# Minibinder mutations against a Nesterenkonia CsbD-like protein

The target was the CsbD-like domain-containing protein from Nesterenkonia.

Target sequence: MGLGDKFDAAKDQVSGQAKEAAGKATGDKRTEGEGKAQDLQGKVKETAENVKDTAGDLKDAAKGFTDNFKK

Starting binder sequence: SEIKKVIMNIKRTIRRNANDVREAAENAPMSDDEIEDIRSSIKDMADTVDNLMAVASEEEKELLKDARKNLKKMVKILKKLQ

Modelled complex:
Amino acid sequence: MGLGDKFDAAKDQVSGQAKEAAGKATGDKRTEGEGKAQDLQGKVKETAENVKDTAGDLKDAAKGFTDNFKK
Amino acid sequence: SEIKKVIMNIKRTIRRNANDVREAAENAPMSDDEIEDIRSSIKDMADTVDNLMAVASEEEKELLKDARKNLKKMVKILKKLQ
């Protein structure tokens, strides 16, 4: 249970990282930024799946994410 | 270079997920629906890696080939589970 969701998060991470690399290679800062955001979304999704068992670390992760809301 | 660093992150992400598939295959049965979802995600990642290779340097292509091999390993493991 959850491995399919974990792979969906991995797909978003790989896609975002590829978009970031393509943006860097072409000098397209907008594409680079979009790739970083998609990669972050995938990492957040993966973290949420790992801590849905009500671990205390979820509260700390949410706090840190809120403090760094904008890039 | 910064591009090489990002490609190394792609390699690491895929390698971590390959380890997860192997561990799952050893420890718990997966439903056909879950296997199909994972296979679809692996296919999308393989397509993404292939597209990135078209713009990669020779050194970067070597790293991407390593990532692609891990994707193929995952597909083989999933086939044996079915």

All structures and effects on binding described here came from computational prediction, not from laboratory measurement.

1. E to R at position 34 was evaluated against the starting design, the initial reference, and the predicted effect on binding was strongly unfavorable. E34, on binder helix 2, had hydrogen-bonded to the backbone of target L3 and G4, whereas the mutant could not be placed on the target with confidence. Those residues begin a target helix, where exposed backbone amides generally favor a negative partner, so a positive side chain was probably a poor match.

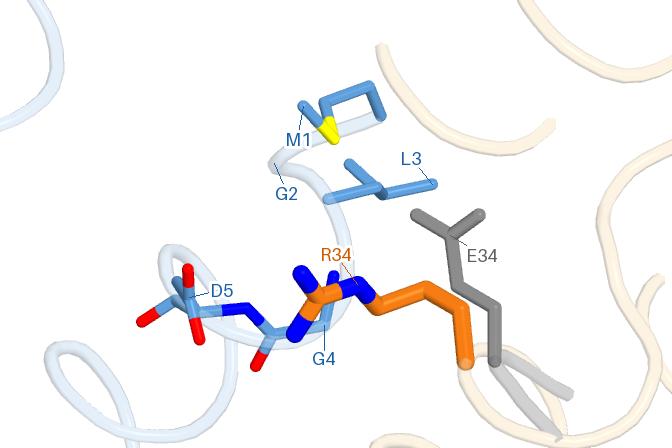
E to R at position 34, overlaid on the reference pose, with the old side chain gray, the new one orange and target M1, G2, L3, G4 and D5 blue. In every panel, a dashed line is a polar contact in that particular model; the discussion ignores those that don't recur across predictions.

2. With I to L at position 3 and E to R at position 34 in place, the binder was predicted to bind far worse than the reference. I3, on binder helix 1, had rested against target K24 and A25, but again no reliable complex emerged. Since R34 alone had done similar damage, the effect of L3 remained unknown.

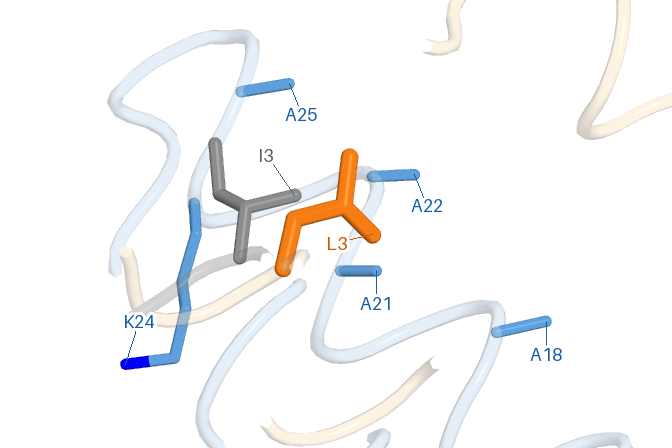
I to L at position 3, overlaid on the reference pose near target A21, K24 and A25.

3. The status of E to Y at position 34 was diminished predicted affinity versus the reference. Tyrosine kept the backbone hydrogen bonds to target L3 and G4 and added packing against both, while binder I38 lost touch with G4. Hydrogen bonding alone thus seemed insufficient, and glutamate's charge or smaller bulk may have mattered. E34 stayed.

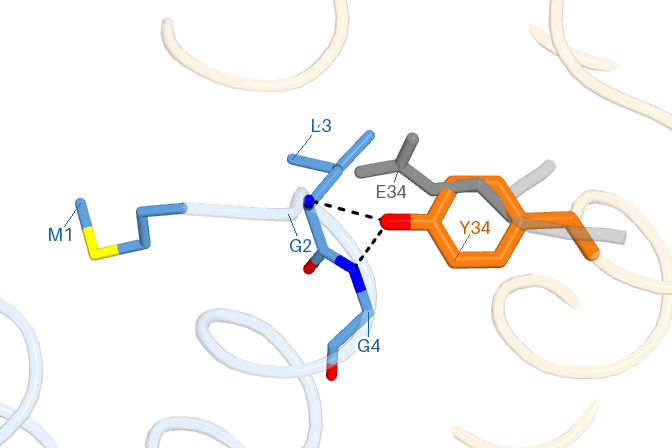
E to Y at position 34, beside target M1, G2, L3 and G4.

4. The mutant with N to I at position 17 looked like a large improvement in the prediction. On binder helix 1, asparagine had touched target F7, and isoleucine reached both F7 and A10. Replacing a polar amide with a hydrocarbon plausibly suited this nonpolar patch. Along binder helix 2, S41 gained target K11, L52 gained A22, T48 moved from V14 to S15, and M45 left F7 and A10. This mutant became the reference.

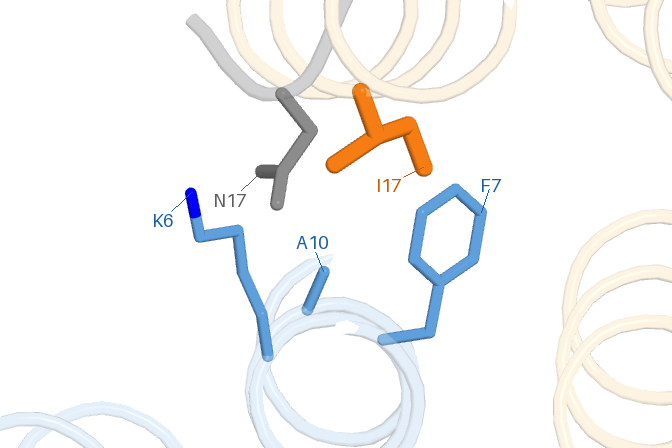
N to I at position 17, beside target K6, F7 and A10.

5. R to Q at position 16 appeared to have essentially no effect on predicted binding. In the reference, this helix 1 arginine only grazed target Q13 and E46, and glutamine made no lasting contact. There was apparently little to lose, and R16 was kept.

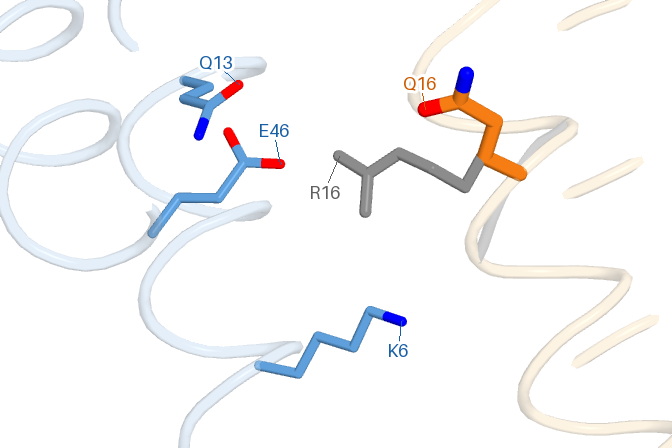
R to Q at position 16, with target K6, Q13 and E46.

6. Following M to G at position 74, the modelled complex was far less stable. M74 had reached from binder helix 3 to target F7, which glycine could not do. Binder E34 also lost its hydrogen bonds and I38 its contact with target L3, despite new packing by binder V6 and D20. Glycine probably left a cavity beside F7 and may have loosened the helix. The mutation was dropped.

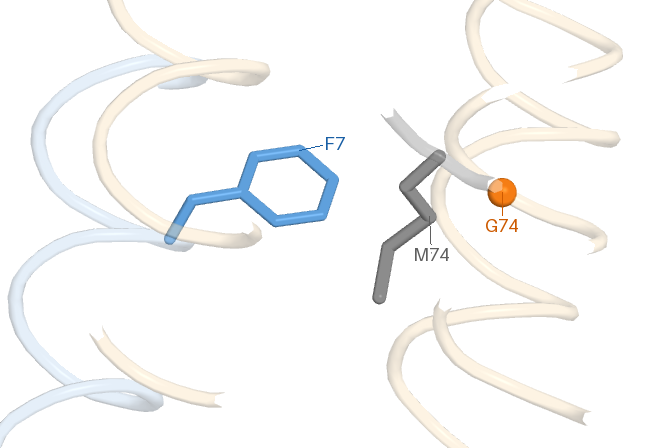
M to G at position 74, with target F7.

7. I to V at position 10 was evaluated for its effect on binding, and the computed call was unfavorable. I10, on binder helix 1, had lain against target Q17 and A18. The shorter valine held Q17, adding a backbone hydrogen bond, but no longer reached A18. Binder V6 and N9 gained contacts nearby, while D20 lost its salt bridge to target K6 and E34 its hydrogen bonds. Isoleucine was retained, its extra carbon seemingly useful for filling the space over a small alanine.

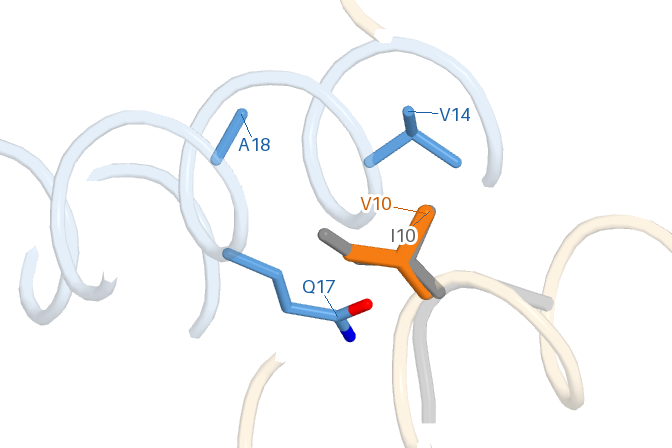
I to V at position 10, beside target V14, Q17 and A18.

8. With A to M at position 24 and V to T at position 49 in place, the binder was expected to bind about as well as the reference. On helix 1, methionine packed against target L3 and F7, where alanine had only brushed L3. On helix 2, position 49 remained marginal to target V14 and A18. Binder E34 lost its hydrogen bonds and I38 its contact with target G4, so gains and losses may have cancelled. Neither mutation was tested alone or carried forward.

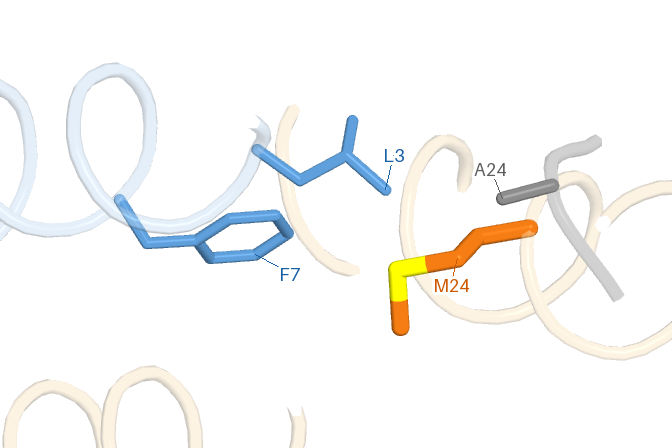
A to M at position 24, beside target L3 and F7.

9. For V to Y at position 21, predicted affinity was diminished versus the reference. Valine, on binder helix 1, had touched target F7. Tyrosine also reached L3 and K6 and hydrogen-bonded to E46, and binder V6 and R16 gained contacts too. However, binder D20 lost its salt bridge to target K6, and S41 and T48 came away from target K11 and S15. The bulky ring may have disturbed the seating of helix 2, and V21 stayed.

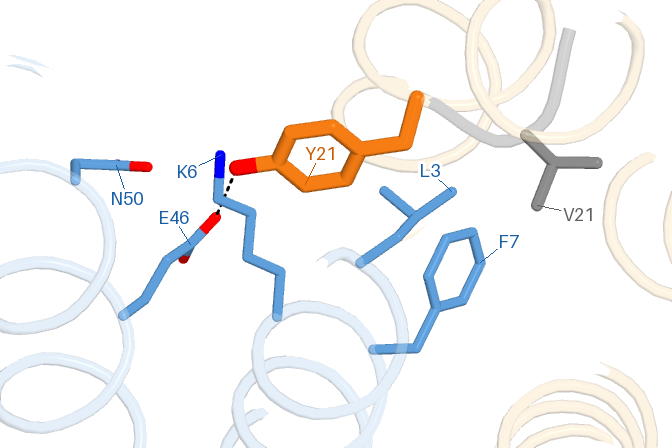
V to Y at position 21, with the old binder overlaid on the new pose near target L3, K6, F7 and E46.

10. The mutant with L to I at position 52 looked like a large step backward in the prediction. Leucine, on binder helix 2, had covered target A18, A21 and A22, while isoleucine reached only A18. Binder I10 also lost A18, and E34 and I38 lost target G4, although V6 and I17 gained contacts. Because the two side chains are isomers, shape was the likely cause: branching nearer the backbone seemed to fit this alanine patch poorly. The reference stood.

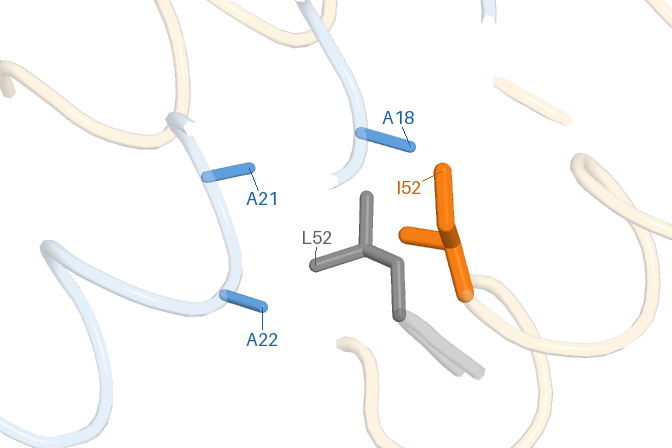
L to I at position 52, beside target A18, A21 and A22.

11. T to F at position 13 with I to L at position 42 appeared to impair predicted binding severely. Binder T13 on helix 1 had contacted target V14, and I42 on helix 2 had contacted F7. The mutant yielded no trustworthy placement and was discarded. Crowding by the ring or altered packing at F7 could have been responsible, but the two could not be separated.

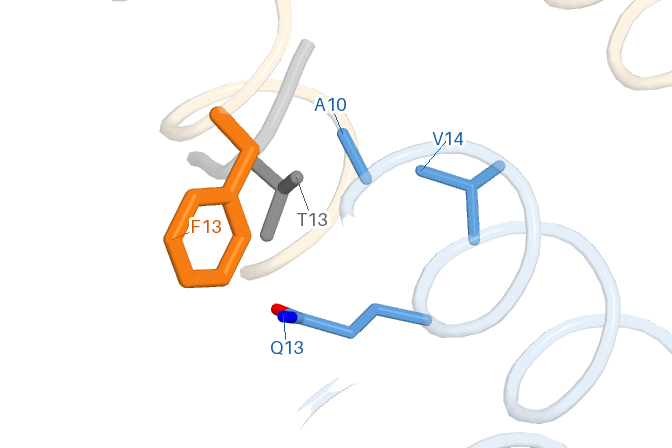
T to F at position 13, overlaid on the reference pose near target A10, Q13 and V14.

12. Following T to I at position 13, the modelled complex was more stable. Isoleucine kept threonine's contact with target V14 and added A10. It preserved the branched shape while replacing a hydroxyl with hydrocarbon, probably extending the nonpolar surface formed by binder I17 one turn away. This mutant, carrying I13 and I17, became the reference.

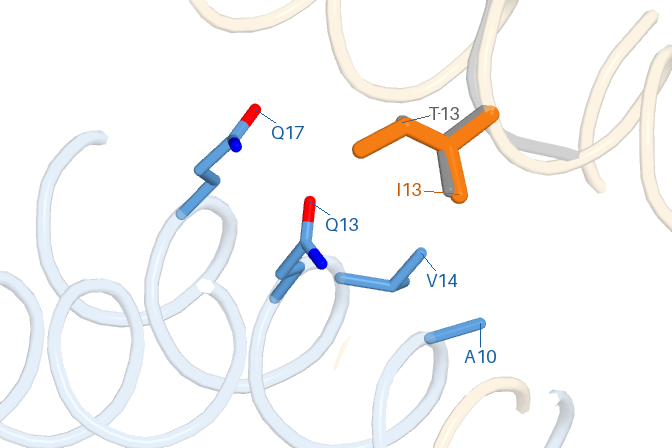
T to I at position 13, beside target A10, Q13, V14 and Q17.

13. V to I at position 6 and D to S at position 37 were evaluated together, and the computed call on binding was favorable. On helix 1, valine had touched target Q17 and A21, and the longer isoleucine also reached E20 and K24, whose side chains offer nonpolar stems. On helix 2, aspartate had made no consistent contact, and serine just skimmed target G4. The added packing was a plausible explanation, but neither mutation was isolated. Both entered the reference.

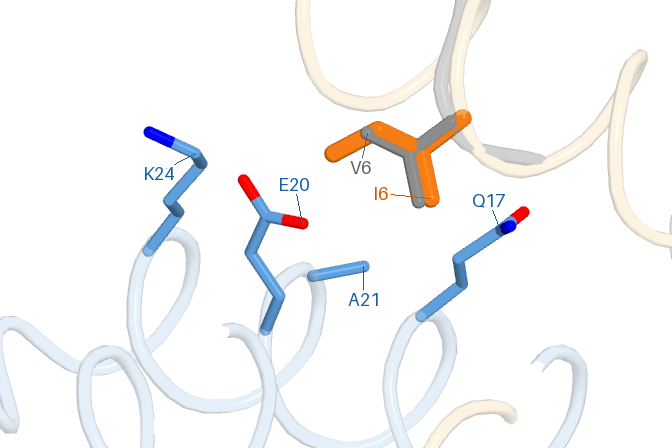
V to I at position 6, beside target Q17, E20, A21 and K24.

14. With L to M at position 52 in place, the binder was predicted to bind far worse. Like isoleucine earlier, methionine kept target A18 but lost A21 and A22. Binder I3, S41 and T48 lost interactions with target K24, K11 and S15, respectively, despite gains by I10, V21 and M45. This again suggested that the patch needed leucine's forked tip and not simply a hydrophobic residue. L52 stayed.

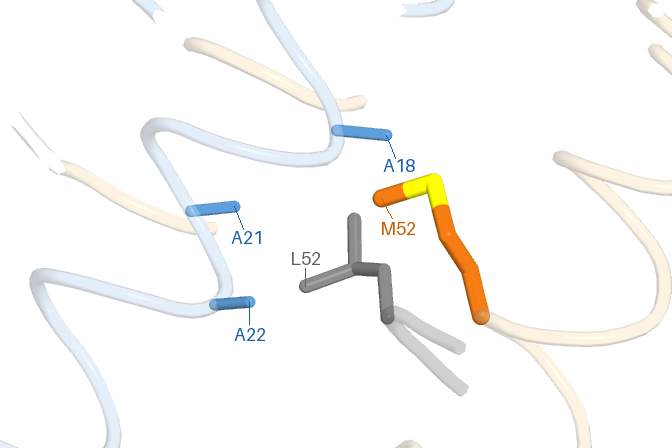
L to M at position 52, beside target A18, A21 and A22.

15. The status of I to K at position 6 with I to Y at position 10 was greatly diminished predicted affinity. The isoleucines had together covered target Q17, A18, E20, A21 and K24. The mutant bound in a different modelled pose, with its K6 barely reaching target T54 and D57, and its Y10 lying against N50, V51 and T54 and hydrogen-bonding to the N50 backbone. Added charge, bulk or both probably spoiled the original fit, and neither mutation was kept.

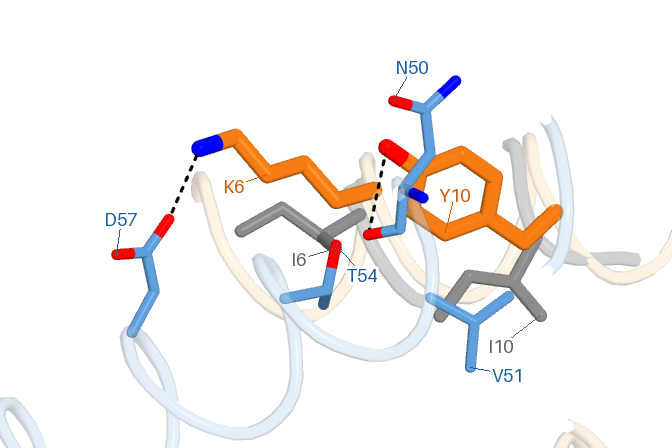
I to K at position 6 and I to Y at position 10, with the old binder overlaid on the new pose near target N50, V51, T54 and D57.

16. The mutant with R to E at position 16 looked like a major step backward in the prediction. In this reference, R16 formed a salt bridge with target E46, whereas glutamate found no stable partner. The pose shifted, binder E2 lost its salt bridge to target K24, and I10 and S41 left target A18 and K11. Since glutamine had been tolerated in an earlier reference, repulsion from E46 was a likelier cause than loss of the arginine alone. R16 remained.

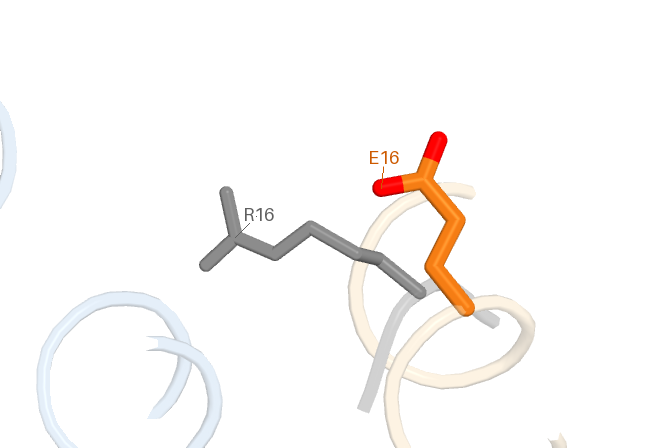
R to E at position 16, with the old binder overlaid on the new pose and no target residue close enough to draw.

The best design was mutant 13, which carried V to I at position 6, T to I at position 13, N to I at position 17 and D to S at position 37. It was predicted to be far better than the start, and its interface was modelled with confidence.

Final binder sequence: SEIKKIIMNIKRIIRRIANDVREAAENAPMSDDEIESIRSSIKDMADTVDNLMAVASEEEKELLKDARKNLKKMVKILKKLQ

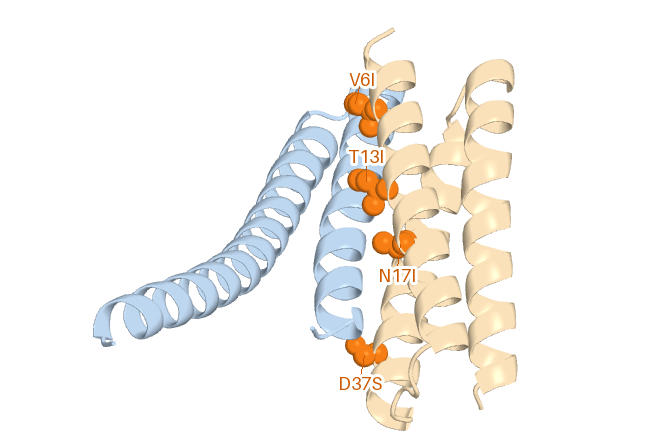
The final complex, with the target pale blue, the binder pale orange and the side chains that differ from the start as orange spheres.

Against this target, the predictions favored a continuous stripe of medium-sized aliphatic side chains along the helical face running from target F7 to A25. Binder helix 1 supplied isoleucines at positions 3, 6, 10, 13, 14 and 17, with the clearest gains coming from replacing polar residues at 17 and 13. Target F7 was enclosed by binder I17, V21, I38, S41, I42 and M74. Over target A18, A21 and A22, leucine was strongly preferred at binder position 52. At the edges, the favored design kept binder E34 at the start of the target helix, E2 paired with target K24, and R16 near target E46, where neutral glutamine was also tolerated.

The predictions disfavored charge reversal at binder positions 16 and 34, tyrosine at 21 or 34, valine at 10, glycine at 74, and isoleucine or methionine at 52. Aromatic residues at 10 and 13 and lysine at 6 were suspect, though seen only in double mutants. Added contacts tended to help when they came from modest changes that left the rest of the interface seated.